# A helical minibinder against a Bdellovibrionales GAF domain protein

The surface this binder covers is a largely helical face of a GAF domain-containing protein from a Bdellovibrionales bacterium. Stretches near the two ends of the target chain form the site, mixing nonpolar side chains with histidines and charged groups. The binder, 94 residues long, meets it mainly with helices 1 and 3.

Target sequence: MSEHFLAYIRAHIEALREELGADAMSVYERDEEERVARLLAWAGEKPREIAPFDVPPVGTCAKTGKGILIEKKHERPKFRSLVIVPLEAHGEQFGVLNCASEKAEYFKSQKLLTAVRSVAEMLARQWSTPGTEHLH

Starting binder: MDEFLRISAKLAALIVRMIEIYVGMEEGEEIEEEELEEVEEEAEELAEEAEELKEEARELSEGNPLAKARERILKEEIDELREILRKIRRRRRR

Predicted complex (target, then binder):
């Protein structure tokens, strides 16, 4: 991971969190060899630093490359609506984007799901950009 | 903050906001005319600023892979911003 991409993701994540209206947002790097997702950047409440592939929901997304929408109905969960999507380009998954809201059913909205997918595509495009690793 | 990172972050945020507006319009949500005017004005101003930065990156791109990558990223972001703006304008005319 280049220092440039880390600077990129850290510079963008708070603005993107605010625009999506998410209470927490995080980006994880997929580590296929160790079979974990490792926290790169976050805004709002800090999540766990390591999500093993067998630990949902972030690890599950890192393992499968499939997006997950979670709606919690429990009396007092901190986050009630979560969307977790892969960061992928050119058939390769680089990581996982995790967005959470304290508002029930927040990410069930087509508007917000479309916006989250657009964020994921933009981040994956930057992550996959060749040449940035060589300039630091 | 690096000027590229600042402009790129602004582009990404505005694109996301415009997608939310566009999808909301498709779902029949009312949007204030004033908000549409603000978004259009911001998009035009940011696109102009981003075009200038893109040209600067192009001028530096010989033998400079980072500058070349930045030029391409800005071009793609500007194109995406303009495309979503066109969709909003088209939808506004129902």
């Amino acid at each position: 991971m280049s220092e440039h991409f880390l600077a990129y993701i850290r510079a963008h994540i708070e603005a993107l969190r605010e625009e999506l209206g998410a209470d927490a947002m995080s980006v994880y790097e997929r580590d296929e060899e160790e079979r974990v997702a490792r926290l790169l950047a976050w805004a709002g409440e800090k999540p766990r630093e390591i999500a093993p592939f067998d630990v949902p929901p972030v690890g599950t997304c890192a393992k499968t490359g499939k997006g997950i929408l979670i709606e919690k109905k429990h009396e007092r969960p901190k986050f009630r609506s979560l969307v977790i999507v892969p960061l992928e380009a050119h058939g390769e998954q680089f990581g996982v984007l995790n967005c959470a809201s304290e508002k029930a059913e927040y990410f069930k909205s087509q508007k917000l799901l479309t916006a989250v997918r657009s964020v994921a595509e933009m981040l994956a495009r930057q992550w996959s950009t060749p040449g940035t690793e060589h300039l630091h | 903050m690096d000027e590229f990172l600042r402009i790129s972050a602004k582009l990404a945020a505005l694109i996301v906001r415009m997608i939310e507006i566009y999808v909301g319009m498709e779902e029949g949500e009312e949007i204030e005319e004033e908000e549409l005017e603000e978004v259009e004005e911001e998009a035009e101003e940011l696109a102009e600023e981003a075009e200038e930065l893109k040209e600067e990156a192009r001028e530096l791109s010989e033998g400079n892979p980072l500058a070349k990558a930045r030029e391409r990223i800005l071009k793609e972001e500007i194109d995406e911003l303009r495309e979503i703006l066109r969709k909003i304008r088209r939808r506004r005319r129902r």

All structures here are computer models, and every effect on binding is predicted from them rather than measured. Each candidate makes one or two swaps in the working design, the best binder so far, and is compared with it.

## The two contact helices

The first candidate combines Ala9Glu and Val16Tyr in helix 1. Binder Ala9 rests against target His12, with a backbone hydrogen bond between them, while binder Val16 touches target Glu19 and Leu20. Predicted binding is much weaker. The complex cannot be modelled with confidence, so the new contacts are unknown. Both swaps add bulk, and either could crowd the interface.

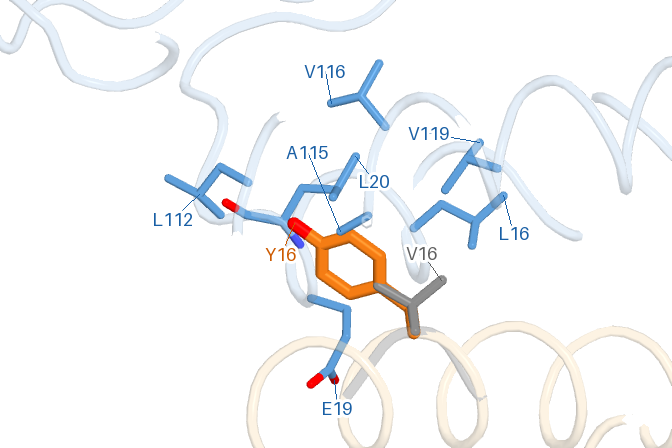
Val16Tyr is overlaid on the earlier pose near target Leu16, Glu19 and Leu20, with the old side chain gray, the new one orange and target residues blue. Dashes in these pictures mark polar contacts in a single prediction; the text counts only contacts that most of the models share.

Val16Tyr is next paired with Glu76Trp, replacing both the valine beside target Glu19 and Leu20 and a helix 3 glutamate that forms a salt bridge with target Arg125. This is a far poorer predicted binder, again without a reliable pose. Suspicion falls on the shared tyrosine, although it is never tested alone.

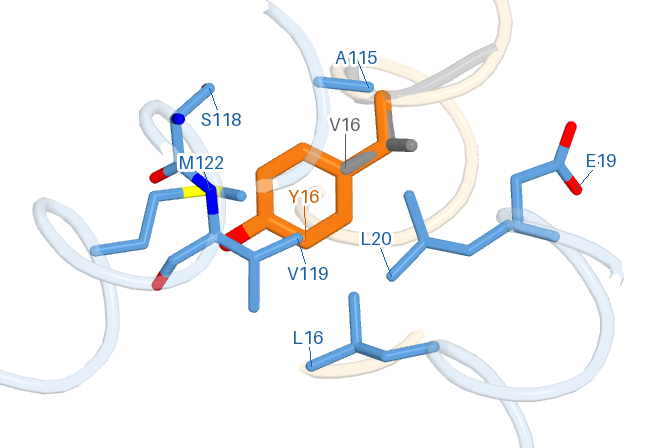
Val16Tyr is superimposed on the earlier pose beside target Glu19, Leu20, Val119 and Met122.

Ala9Asn changes only the alanine lying against target His12. The candidate is far inferior by the score. Asparagine keeps those contacts and adds a hydrogen bond to the backbone of target Ala11, but binder Met1 leaves target Ala11 and binder Leu5 leaves target Ala7. The larger side chain probably displaces the start of the helix, costing more than a hydrogen bond repays.

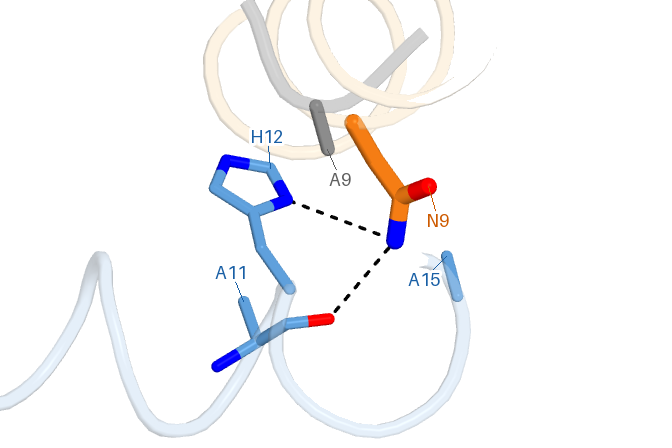
Ala9Asn is shown with target Ala11, His12 and Ala15.

In helix 3, Arg70Glu comes with Glu77Asp. The arginine only grazes target His4, and the glutamate hydrogen-bonds to target Gln126. Predicted binding is weaker. Binder Glu70 remains marginal, while the shorter Asp77 trades the hydrogen bond for a salt bridge with target Arg125, and binder Met1 loses its contact. The trade may be unfavorable, but its effect cannot be separated from the charge reversal.

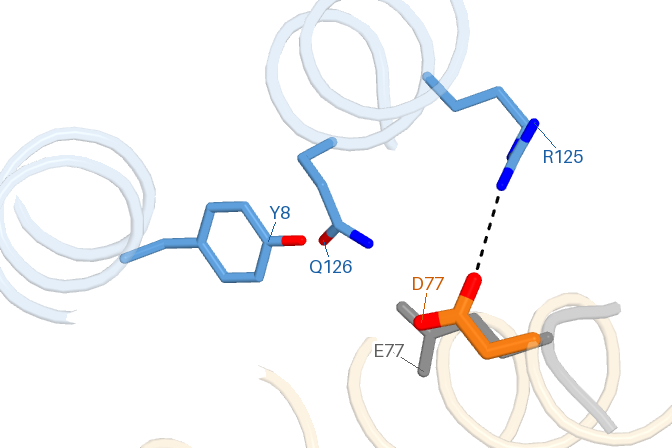
Glu77Asp appears with target Tyr8, Arg125 and Gln126.

Asn64Leu alters a binder loop residue that just brushes target Leu135. The candidate is about level by the score, so the starting design stays. Leucine finds no lasting partner, suggesting that a nonpolar group has little to cover here. Binder Met1 again leaves target Ala11, so that contact alone seems to matter little.

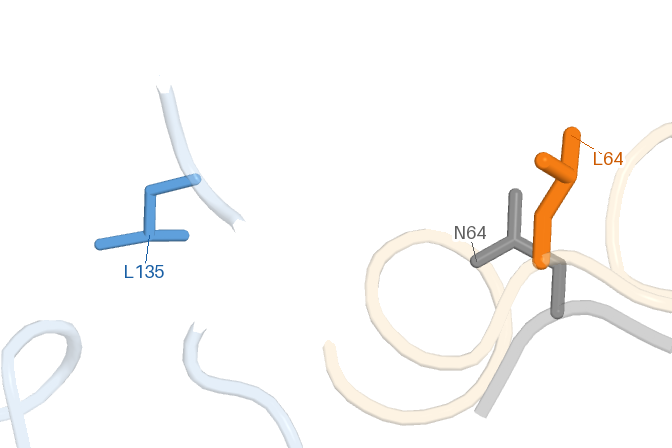
Asn64Leu is drawn with target Leu135.

## Around target Glu19, His12 and Arg125

Glu20Lys reverses a charge in helix 1, where the glutamate lies against target Lys111 and Ala115 and close to the likewise negative target Glu19. The result is a better predicted binder and becomes the working design. Lysine retains both neighbors and packs against target Glu19, forming a salt bridge to its side chain and a hydrogen bond to its backbone. Turning repulsion into attraction apparently outweighs some lost packing at binder Met1, Leu5 and Ala12.

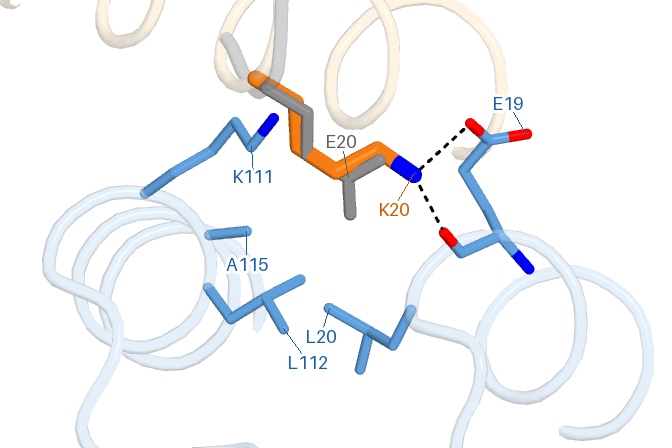
Glu20Lys is shown among target Glu19, Lys111 and Ala115.

Ala9Leu and Glu76Asp replace the alanine on target His12 and a glutamate that now hydrogen-bonds to target Gln126. Predicted binding is much weaker. Leucine reaches target His12 and Ala15, and aspartate touches target Arg125. Contacts shift elsewhere too, and binder Ser8 loses its side-chain hydrogen bond to target His12. Crowding at position 9 would fit the asparagine result, though the aspartate may contribute.

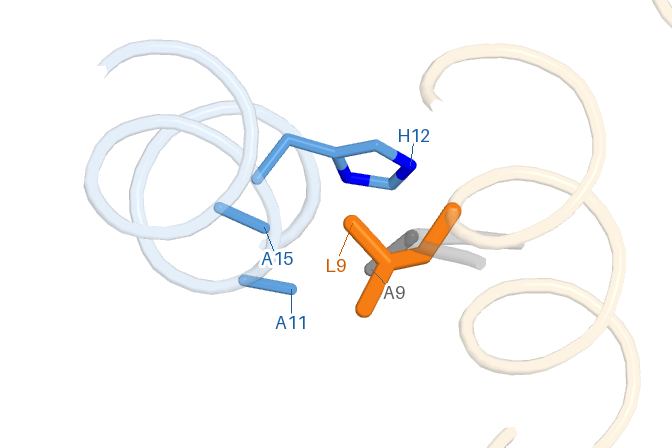
Ala9Leu appears beside target Ala11, His12 and Ala15.

Another candidate joins Ser8Asp with Lys20Leu. The serine makes backbone and side-chain hydrogen bonds with target His12, and the lysine pairs with target Glu19. By the score, it is far inferior. Aspartate still bonds to the histidine and also touches target Tyr8, while leucine keeps target Lys111 and Ala115 but gives up Glu19. Extra packing by binder Val16 and Ile19 does not compensate. The lost salt bridge, the new charge at position 8, or both may be responsible.

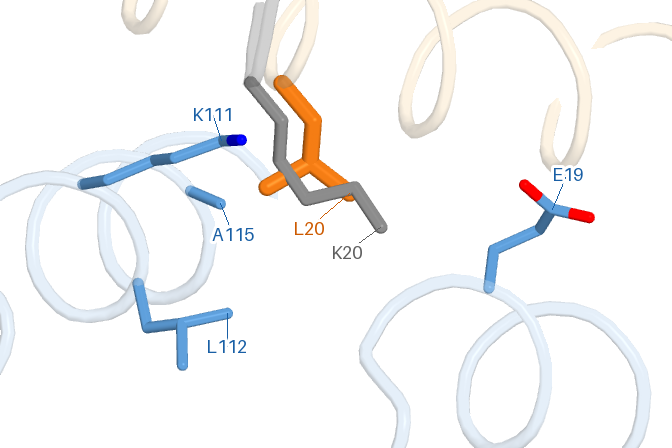
Lys20Leu is drawn with target Glu19, Lys111 and Ala115.

Gly24Leu and Glu76Pro change one residue in each contact helix. The glycine scarcely reaches target Lys111, and the glutamate hydrogen-bonds to target Gln126. Predicted binding is stronger, and both swaps join Lys20 in the working design. Leucine lies against target Lys111 and proline against target Arg125. Binder Ala12 regains target Met122 and binder Ile73 gains a backbone hydrogen bond with target Gln126, while binder Glu29 loses its salt bridge to target Lys111.

Lysine and arginine have hydrocarbon stems that can accept nonpolar partners, which may explain the gain. Proline usually disrupts helices, but here it might adjust how helix 3 sits. Neither swap can be credited alone.

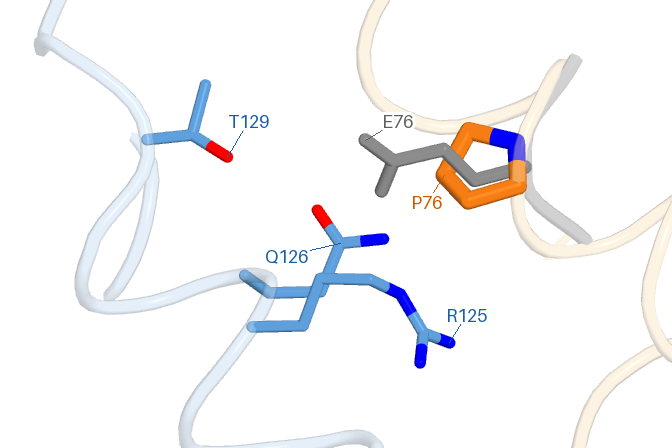
Glu76Pro is shown with target Arg125, Gln126 and Thr129.

## Along helix 1

Ala9Asn is now tried in this new background, where the alanine still sits on target His12. It gives a much poorer predicted binder. Asparagine again bonds to the backbone of target Ala11, but the backbone hydrogen bond with His12 disappears, and binder Ala12 leaves target Met122. Similar outcomes in two backgrounds suggest a local shortage of room.

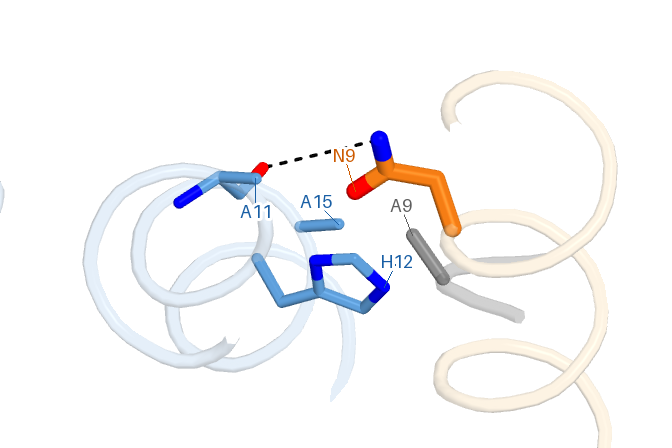
Ala9Asn is pictured near target Ala11, His12 and Ala15.

Ala9Asp puts a short acid in place of the same methyl group against target His12. Predicted binding is far weaker, and no dependable pose emerges. Size is again the likely problem, perhaps compounded by the cost of stripping water from a charge.

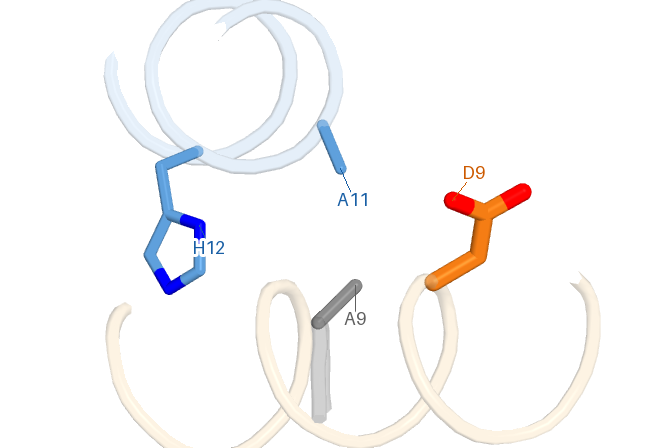
Ala9Asp appears with target Ala11 and His12.

Farther along the helix, Leu24Met replaces the leucine resting on target Lys111. Predicted binding is essentially unchanged, and leucine is kept. Methionine touches the same lysine, so either nonpolar side chain seems to serve.

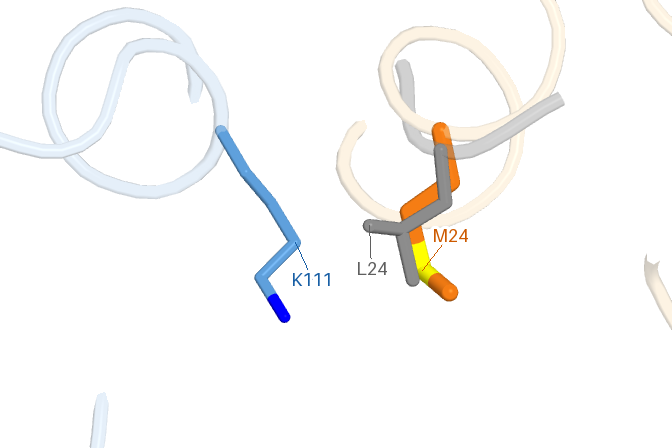
Leu24Met is drawn beside target Lys111.

Ser8Gly removes the side chain that hydrogen-bonds to target His12. This candidate is far inferior by the score. Only the backbone hydrogen bond remains, although binder Val16 picks up target Leu20. The missing hydroxyl is a likely cause, and glycine's flexibility may also loosen the helix.

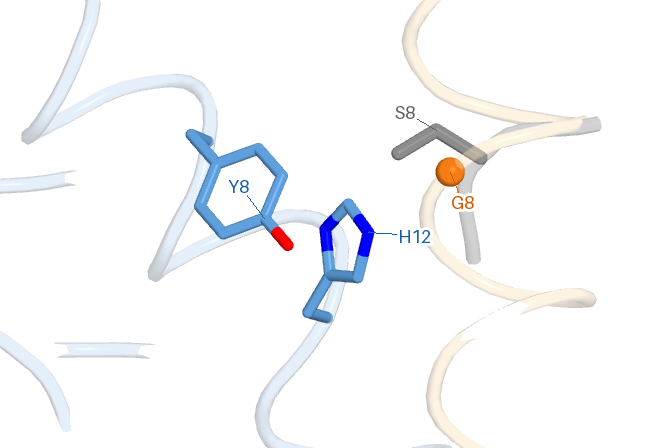
Ser8Gly is shown with target Tyr8 and His12.

Ser8Met exchanges that same partner of target His12 for a long nonpolar side chain. The result is a much poorer predicted binder, whose placement is too uncertain for contacts to be read. Methionine, like glycine, lacks the hydroxyl, and it may also be too large.

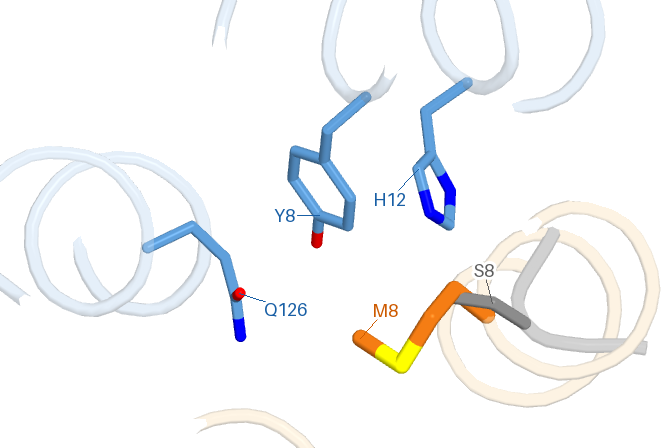
Ser8Met appears near target Tyr8 and His12 and Gln126.

Lys20Glu restores the original acid in place of the lysine bridged to target Glu19. Predicted binding is weaker. Glutamate packs against target Lys111 and Ala115 but again brings a negative charge near Glu19. Single swaps in both directions thus support charge pairing as the explanation at this position.

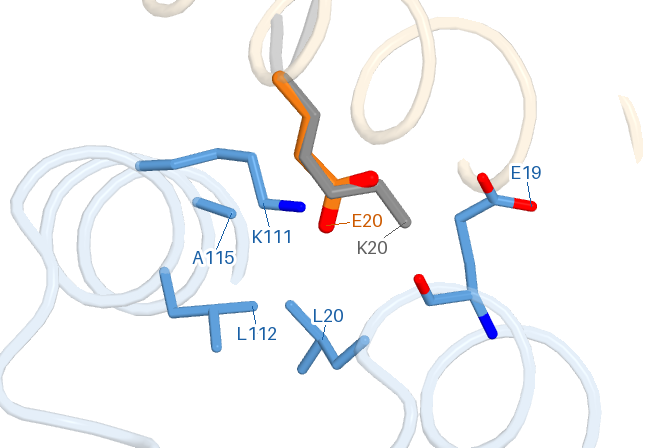
Lys20Glu is pictured among target Glu19, Lys111 and Ala115.

## Helix 3 near target His4

Ala69Lys lengthens a residue in only faint contact with target His4 and Thr132. The candidate is a comparable predicted binder, and alanine stays. Lysine settles against target His4 without a salt bridge or hydrogen bond, and this added contact apparently brings little.

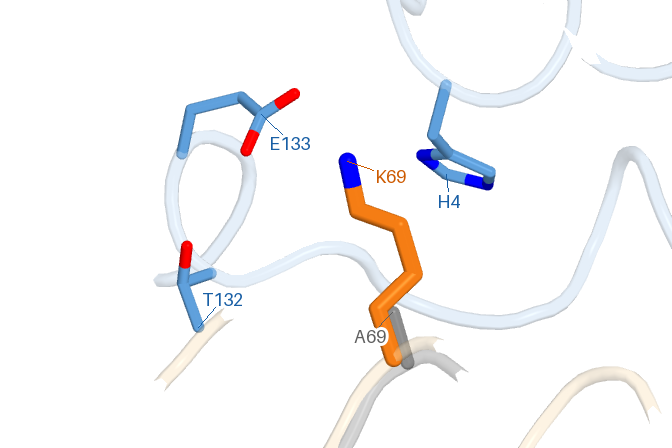
Ala69Lys is shown with target His4, Thr132 and Glu133.

## The whole interface

The best design overall carries Glu20Lys, Gly24Leu and Glu76Pro, and its predicted binding is much stronger than that of the start, with a confidently modelled interface.

Final binder: MDEFLRISAKLAALIVRMIKIYVLMEEGEEIEEEELEEVEEEAEELAEEAEELKEEARELSEGNPLAKARERILKPEIDELREILRKIRRRRRR

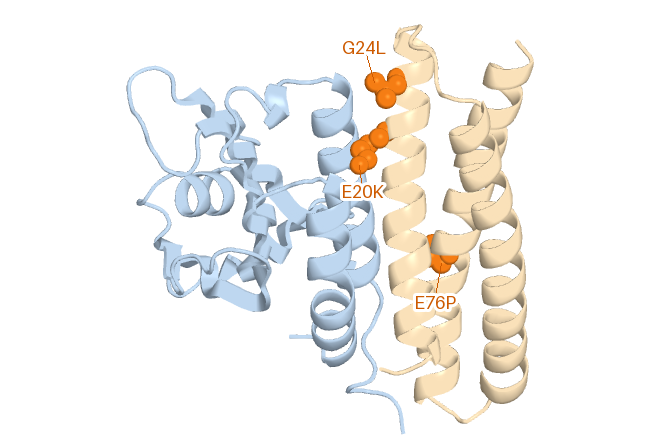
The final complex has the target in pale blue and the binder in pale orange, with the side chains from Glu20Lys, Gly24Leu and Glu76Pro as orange spheres.

The predictions favor small binder residues opposite target His12: a hydrogen-bonding serine at position 8 and alanine at 9. They also favor lysine at binder position 20, facing target Glu19. Nonpolar packing accompanies these contacts, with binder Ala12 and Ile15 on target Met122, and binder Val23 and a leucine or methionine at 24 on target Lys111.

On helix 3, the favored design sets Ile73 against target His4, Tyr8 and Gln126, and Glu77 hydrogen-bonds to target Tyr8. Binder Glu80 forms a salt bridge with target Arg125, which also contacts binder Pro76, a swap tested only together with Leu24.

The predictions argue against enlarging binder position 9, removing the hydroxyl at 8, or placing an acid at 20. Tyrosine at 16 also looks best avoided, though that evidence comes only from paired swaps.